CsoR is a copper-sensing transcriptional repressor of bacteria, and the target here came from the Cyanobacteriota/Melainabacteria group. Its site combined a nonpolar helical surface, a neighbouring patch of charged side chains, and a loop leading into an acidic stretch.

Target sequence: MPITDDSKEKLKLRLSKAIGHLNSVYRMVDEKRYCMDVLHQLKAVQAALDKTAEVMLKQHLETCVVDAIQKQDSARVIEELMQVFRKAPELYVPDVDSIELDLTTPAKKECCH

The starting design was a three-helix minibinder of 71 residues: QYTLLETFQIAVREGTPPAAFLIGRFARVQARRAAEEDPADLSEDELEDAEDYRRTAAALDEFRREYRASQ

Here is the predicted structure of the unmutated complex.
């Protein structure tokens, strides 16, 4: 996925903060700090990384999927959207109203992408 | 660069209903998660994204009603 220059700087800022925070967690372990305090901080780092991934998925929709739509490349539109669901399976919430499922039915075997 | 709402609108106008539904579903899940956060814990960028998600989820709800009426 191509990252724009503006999005690159925003992503690097999030990553830099997470790296610094993780380094602090490393030092807490080295100092033999109370394990539940360490775990609390580790969970915060995980949450920051999850937020970073969310931003990347949003950016993918706003760039690659838009490009495919505007080029009328229907196969690419579906492929790019399915990558979002592969990276964020929680977005695949069952909707038993099959109207959406009928319109988005992918190939039955995903190994051929 | 487009916002997510603009991306959704492009999918409605120039794409297919599945694309619009998937983009809108992403927005609805993320809007729900953002609403569970304390606003004081969110950065300015995160607050802007949350608004974008919320507006996109609302647009999805309107699109679903119109699409269903047209079937």
């Amino acid at each position: 996925m191509p990252i724009t220059d503006d999005s690159k700087e925003k992503l690097k800022l999030r990553l830099s903060k997470a790296i610094g925070h993780l380094n602090s967690v490393y030092r807490m372990v080295d100092e033999k700090r109370y394990c539940m305090d360490v775990l609390h901080q580790l969970k915060a780092v995980q949450a920051a990384l999850d937020k970073t991934a969310e931003v990347m998925l949003k950016q993918h929709l706003e760039t690659c999927v838009v490009d495919a739509i505007q080029k009328q490349d229907s196969a690419r539109v579906i492929e790019e959207l399915m990558q979002v669901f592969r990276k964020a399976p929680e977005l695949y919430v069952p909707d038993v109203d099959s109207i959406e499922l009928d319109l988005t039915t992918p190939a039955k075997k995903e190994c051929c992408h | 660069q487009y916002t997510l709402l603009e991306t959704f609108q492009i999918a409605v106008r120039e794409g297919t209903p599945p694309a619009a539904f998937l983009i809108g579903r992403f927005a609805r899940v993320q809007a729900r998660r953002a609403a569970e956060e304390d606003p004081a814990d969110l950065s300015e960028d995160e607050l802007e994204d949350a608004e974008d998600y919320r507006r996109t989820a609302a647009a999805l709800d309107e699109f679903r009603r119109e699409y269903r009426a047209s079937q």

All structures and outcomes described here were predicted by a model, and none was tested by experiment. Each mutant was built from, and compared with, the best design up to that point, called the incumbent.

## Mutant 1: positions 25, 45 and 53

With R25N, D45E and Y53F, the design ranked lower than the start. In binder helix 2, N25 traded arginine's salt bridge to target E100 for a hydrogen bond, and also reached target Y92 and the D95 backbone. In helix 3, E45 formed a salt bridge with target K10, while F53, lacking a hydroxyl, lost the hydrogen bond to target E54. The losses may have outweighed the gains, and the start remained the incumbent.

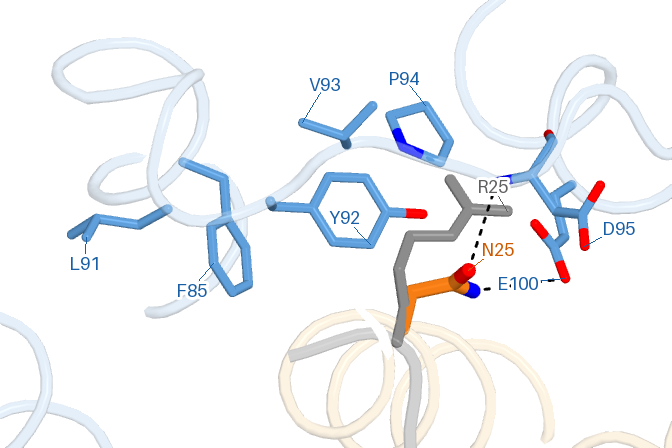
R25N near target Y92, D95 and E100, with the old side chain gray, the new one orange and target residues blue. The close-ups each come from a single predicted structure, whose polar contacts are dashed; only those that persist from model to model count as bonds in the text.

## Mutant 2: positions 7, 30 and 52

T7E, Q30H and D52E sent computed binding sharply down, leaving no reliable placement for the binder. Binder T7 had rested against target E62 and V66, Q30 had met target E54, and D52 had paired with target K58. Because positions 7 and 52 both lay near the acidic E62, charge repulsion was a plausible cause.

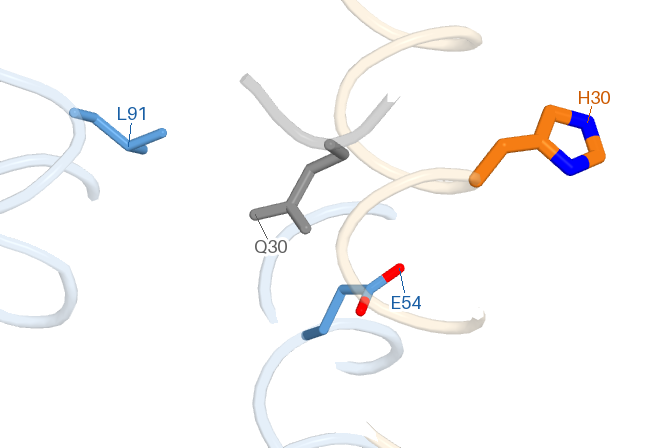
Q30H, overlaid on the incumbent's pose, beside target E54 and L91.

## Mutant 3: positions 14, 25 and 30

The combination of E14M, R25K and Q30E ranked far lower. The original side chains had contacted target I69, E100 and E54, respectively. A new carboxylate beside E54 may have been repelled, but the modelled complex was too uncertain to confirm this.

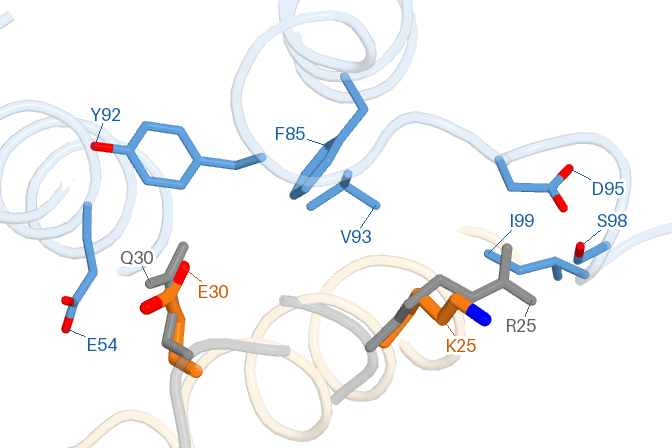
R25K and Q30E among target E54, Y92, V93 and D95.

## Mutant 4: position 7

T7V alone brought computed binding down. Valine resembles threonine in shape but has a methyl in place of the hydroxyl. In binder helix 1, V7 kept contact with target E62 but lost target V66, and the backbone hydrogen bond between binder L4 and E62 disappeared. The helix may have sat less well in this background.

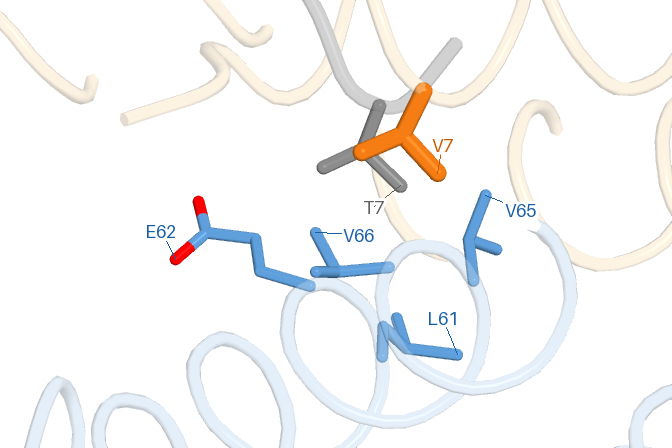
T7V beside target L61, E62, V65 and V66.

## Mutant 5: positions 7, 11 and 52

A mutant carrying T7Y, A11I and D52M was expected to be a much weaker binder, and its position on the target was unresolved. It added bulk where helix 1 faced target E62, V66 and I69, and removed the charge that had paired with target K58. Crowding or the missing salt bridge could have been responsible.

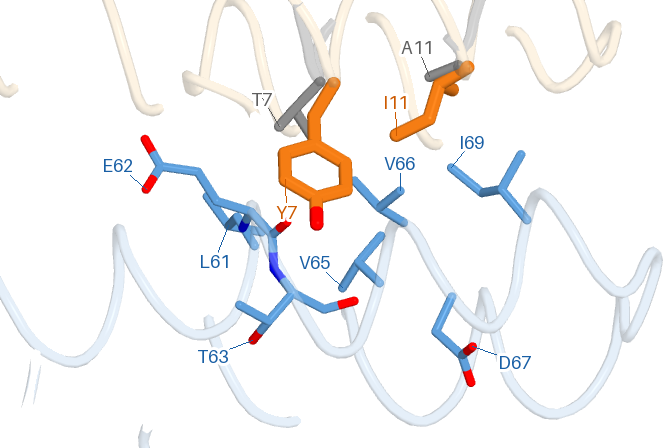
T7Y and A11I, overlaid on the incumbent's pose, near target E62, V66 and I69.

## Mutant 6: positions 3, 22 and 25

Computed binding fell steeply with T3A, L22V and R25H, and no dependable complex emerged. Binder T3 had only grazed target E62, whereas L22 had nestled against target L81, F85 and T104, and R25 had paired with target E100. Shorter valine and mostly neutral histidine probably filled those two roles poorly.

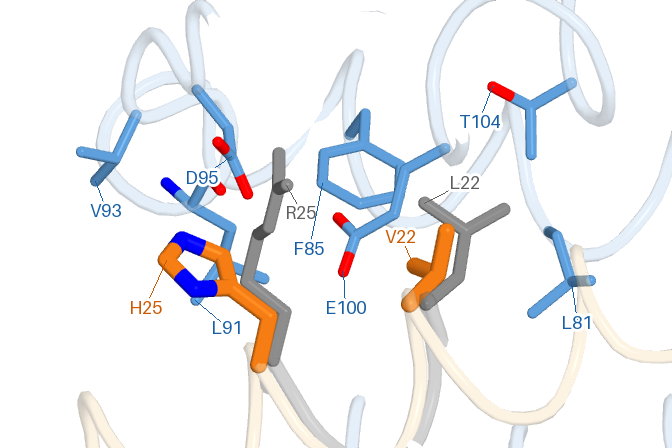
L22V and R25H, overlaid on the incumbent's pose, near target L81, F85 and E100.

## Mutant 7: positions 33, 53 and 64

Together, R33E, Y53R and R64K ranked far below the incumbent. With the new geometry uncertain, only the old contacts offered clues. Binder R33 had formed a salt bridge with target E90, and Y53 had lain against target K58, so both replacements risked bringing like charges together. R64K preserved the positive charge facing target E100.

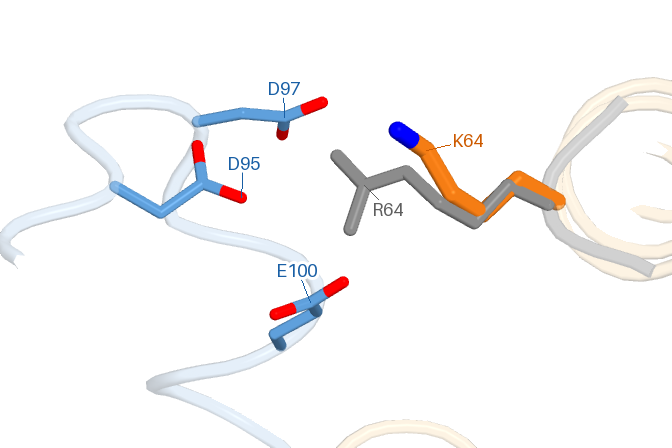
R64K, overlaid on the incumbent's pose, near target D95, D97 and E100.

## Mutant 8: position 19

A19M raised computed binding, and this mutant became the incumbent. The alanine in binder helix 2 had scarcely reached target I69, V77 and L81. Methionine extended into a largely nonpolar pocket formed by target V65, I69, S74, V77 and I78, where its flexible chain probably filled unused space. Nearby, binder I10 gained contact with target V66, and binder L22 with target I78.

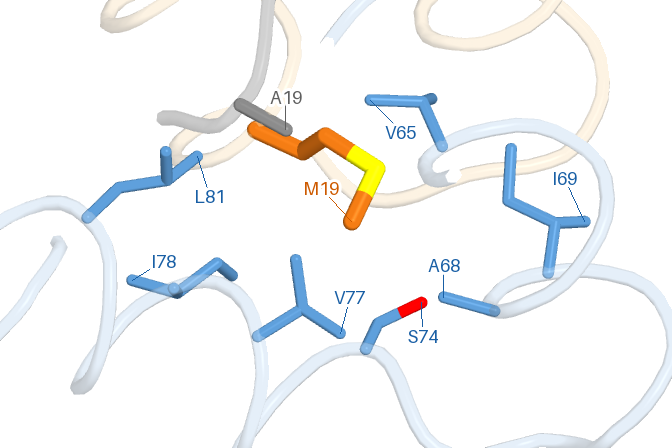
A19M among target V65, I69, S74, V77 and I78.

## Mutant 9: position 53

Added to the M19 incumbent, Y53F ranked lower. The ring still lay against target K58, but its hydrogen bond and packing with target E54 were gone. Farther away, binder F21 and R64 lost their interactions with target E100, although helix 2 found new partners in target S98, I99 and D102. The hydroxyl appeared to help seat this incumbent.

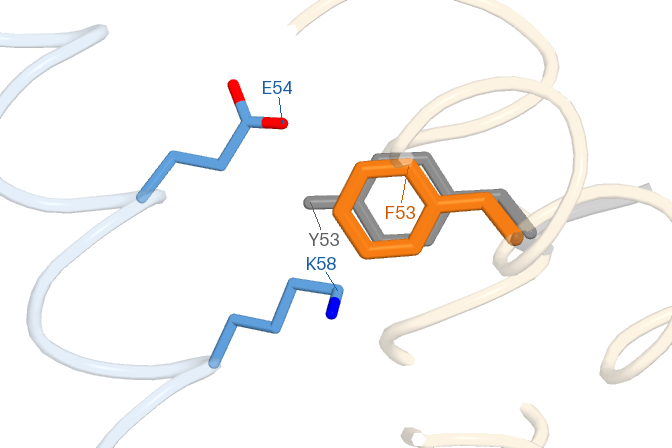
Y53F beside target E54 and K58.

## Mutant 10: positions 1, 26 and 52

Q1M, F26R and D52N gave a far weaker predicted binder with no settled docking position. Binder F26, in helix 2, had sat among target L57, K58, L61 and L91, a leucine-rich setting that probably disfavored arginine. The other mutations altered residues that had hydrogen-bonded to target E62 and paired with K58, so they could also have contributed.

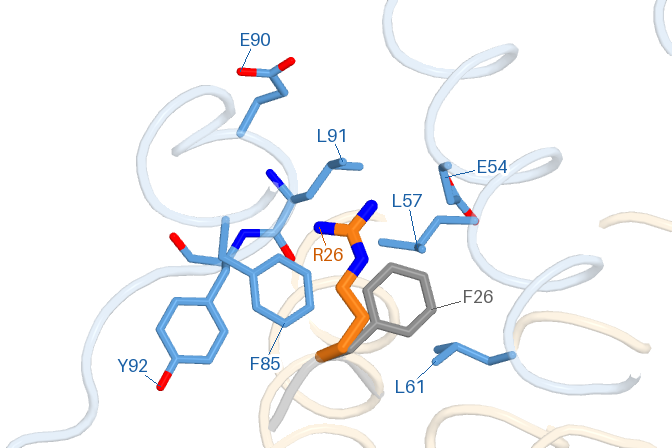
F26R, overlaid on the incumbent's pose, among target L57, L61, F85 and L91.

## Mutant 11: position 26

F26Q by itself drove computed binding far down, and the binder could not be placed with confidence. Even an uncharged polar side chain thus failed to replace the ring against target L57, L61 and L91. This suggested that burial of the phenylalanine anchored the interface.

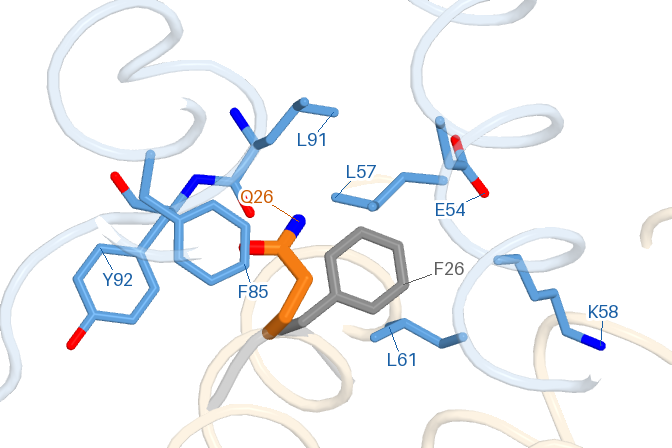
F26Q, overlaid on the incumbent's pose, among target L57, K58, L61 and L91.

## Mutant 12: positions 19, 22 and 25

The helix 2 mutations M19D, L22M and R25F ranked much lower and yielded no trustworthy complex. Aspartate put a charge at the position that had filled the nonpolar pocket, a likely penalty. However, binder L22 had also contacted target I78, M82 and F85, and phenylalanine could not reproduce the salt bridge from R25 to target E100.

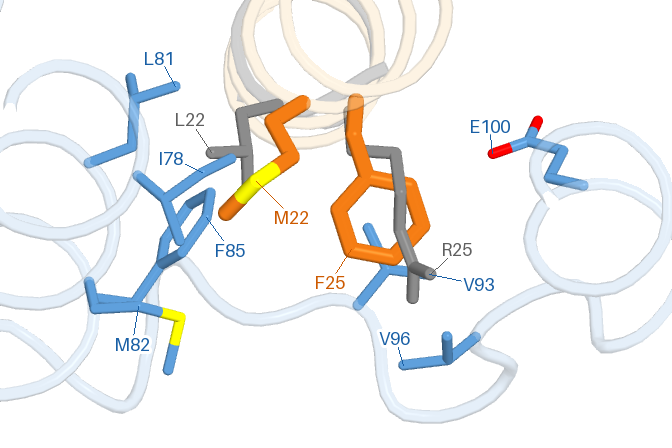
L22M and R25F near target I78, M82, F85 and E100.

## Mutant 13: positions 23, 46 and 64

After I23N, E46A and R64T, computed binding dropped heavily and the binding mode became uncertain. Binder I23 had touched target V65, while in helix 3, E46 had paired with target R14, and R64 with target D95 and E100. Losing a nonpolar contact and charges toward both ends of that helix may have had a cumulative cost.

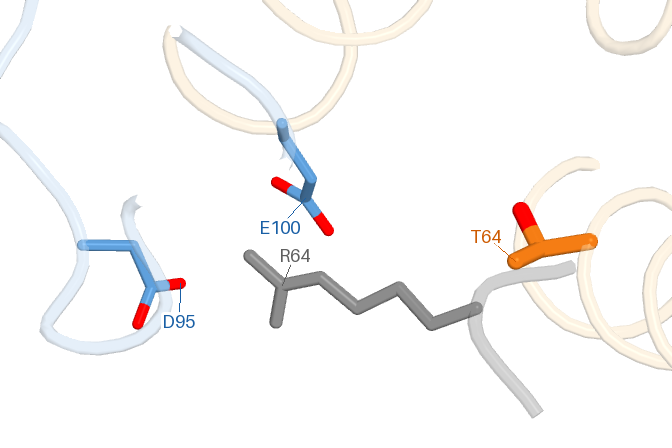
R64T, overlaid on the incumbent's pose, beside target D95 and E100.

## Mutant 14: position 33

The single mutant R33I was expected to bind far more weakly, and its placement was unreliable. In the incumbent, the arginine had reached from helix 2 to hydrogen-bond with the backbone of target E90. Isoleucine's short, branched side chain has no donor, so a hold on the target loop was probably lost.

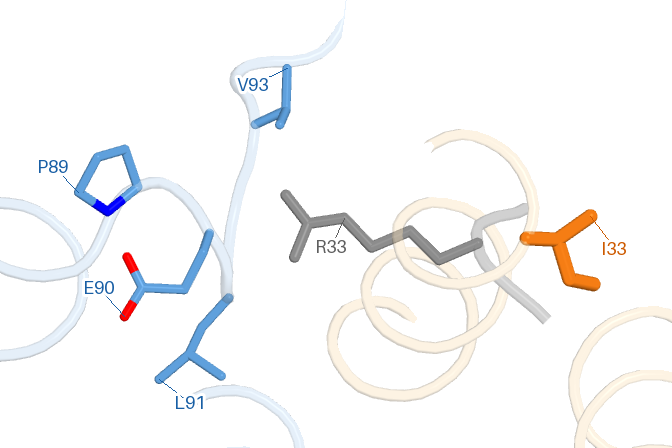
R33I, overlaid on the incumbent's pose, near target P89, E90 and L91.

## Mutant 15: positions 7, 16 and 25

With T7V, T16D and R25N, computed binding went up, and all three joined A19M in a new incumbent. Binder V7 added target V66 to its contacts with E62 and V65. In the binder loop before helix 2, T16 had merely brushed target I78, whereas D16 hydrogen-bonded to target S74. N25 gave up arginine's wider network, including the salt bridge to target E100, and retained only target Y92. Binder F26 also gained target F85, and R33 bonded to the target P89 backbone.

T7V had ranked lower alone, as had R25N in another combination. The presence of D16 or M19 might have explained the difference, but no mutant separated these effects.

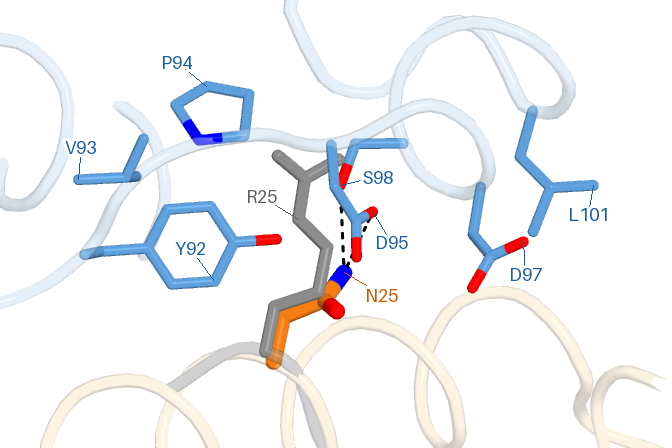
R25N near target Y92, V93, P94 and D95.

## Mutant 16: positions 32, 45 and 53

R32L, D45E and Y53F left computed binding essentially unchanged, so the incumbent stayed. Binder position 32 made no lasting target contact with either side chain, and E45 preserved the salt bridge to target K10. F53 lost the hydrogen bond to target E54, and binder R33 lost its bond to target P89. Unlike in mutants 1 and 9, the ring still touched both E54 and K58, which may have softened the loss of the hydroxyl.

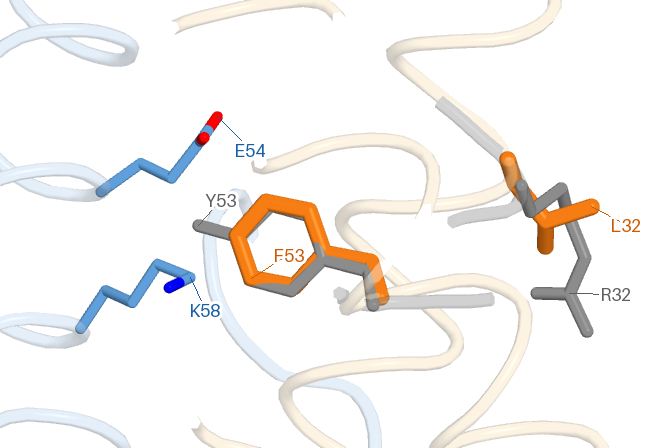
Y53F and R32L, shown with target E54 and K58.

## The resulting design

Mutant 15 was the best design overall. It carried T7V, T16D, A19M and R25N, ranked far above the start, and had a confidently predicted interface.

Final sequence: QYTLLEVFQIAVREGDPPMAFLIGNFARVQARRAAEEDPADLSEDELEDAEDYRRTAAALDEFRREYRASQ

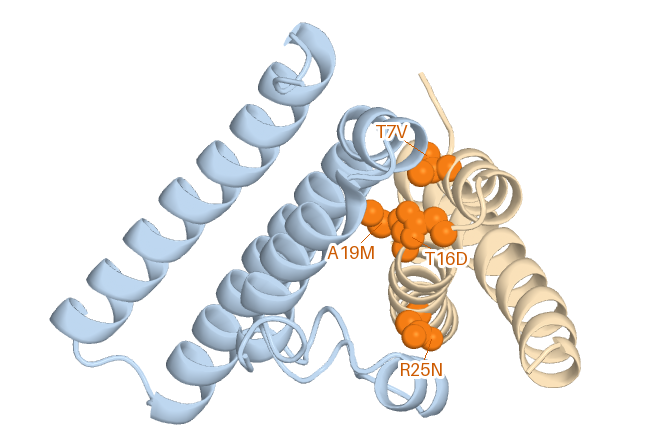
The whole final complex, with the target pale blue, the binder pale orange and side chains that differ from the start as orange spheres.

## What the predictions favored

The predictions favored a nonpolar core on binder helix 2. This meant a long side chain such as methionine at 19 for the pocket around target I69, V77 and I78, and phenylalanine at 26 against target L57, L61 and F85. Arginine at 33 supplied hydrogen bonds to the target loop backbone. Single mutations supported all three choices, whereas the case for binder L22 and I23 rested on contacts and combined mutations.

Around that core, the favored design matched the target's charges. Binder D45 and E46 faced target K10 and R14, binder D49 and D52 faced target K58, and binder R64 and R68 faced target D95 and D97. Tyrosine was the safer residue at 53, opposite target E54. Valine at 7, aspartate at 16 and asparagine at 25 were supported only as a set alongside M19.

The clearest changes to avoid were a polar residue at 26 and a short nonpolar one at 33. Combined mutations also argued, less directly, against putting charge in the pocket at 19, adding acids beside target E54 or E62, and stripping the salt bridges from helix 3.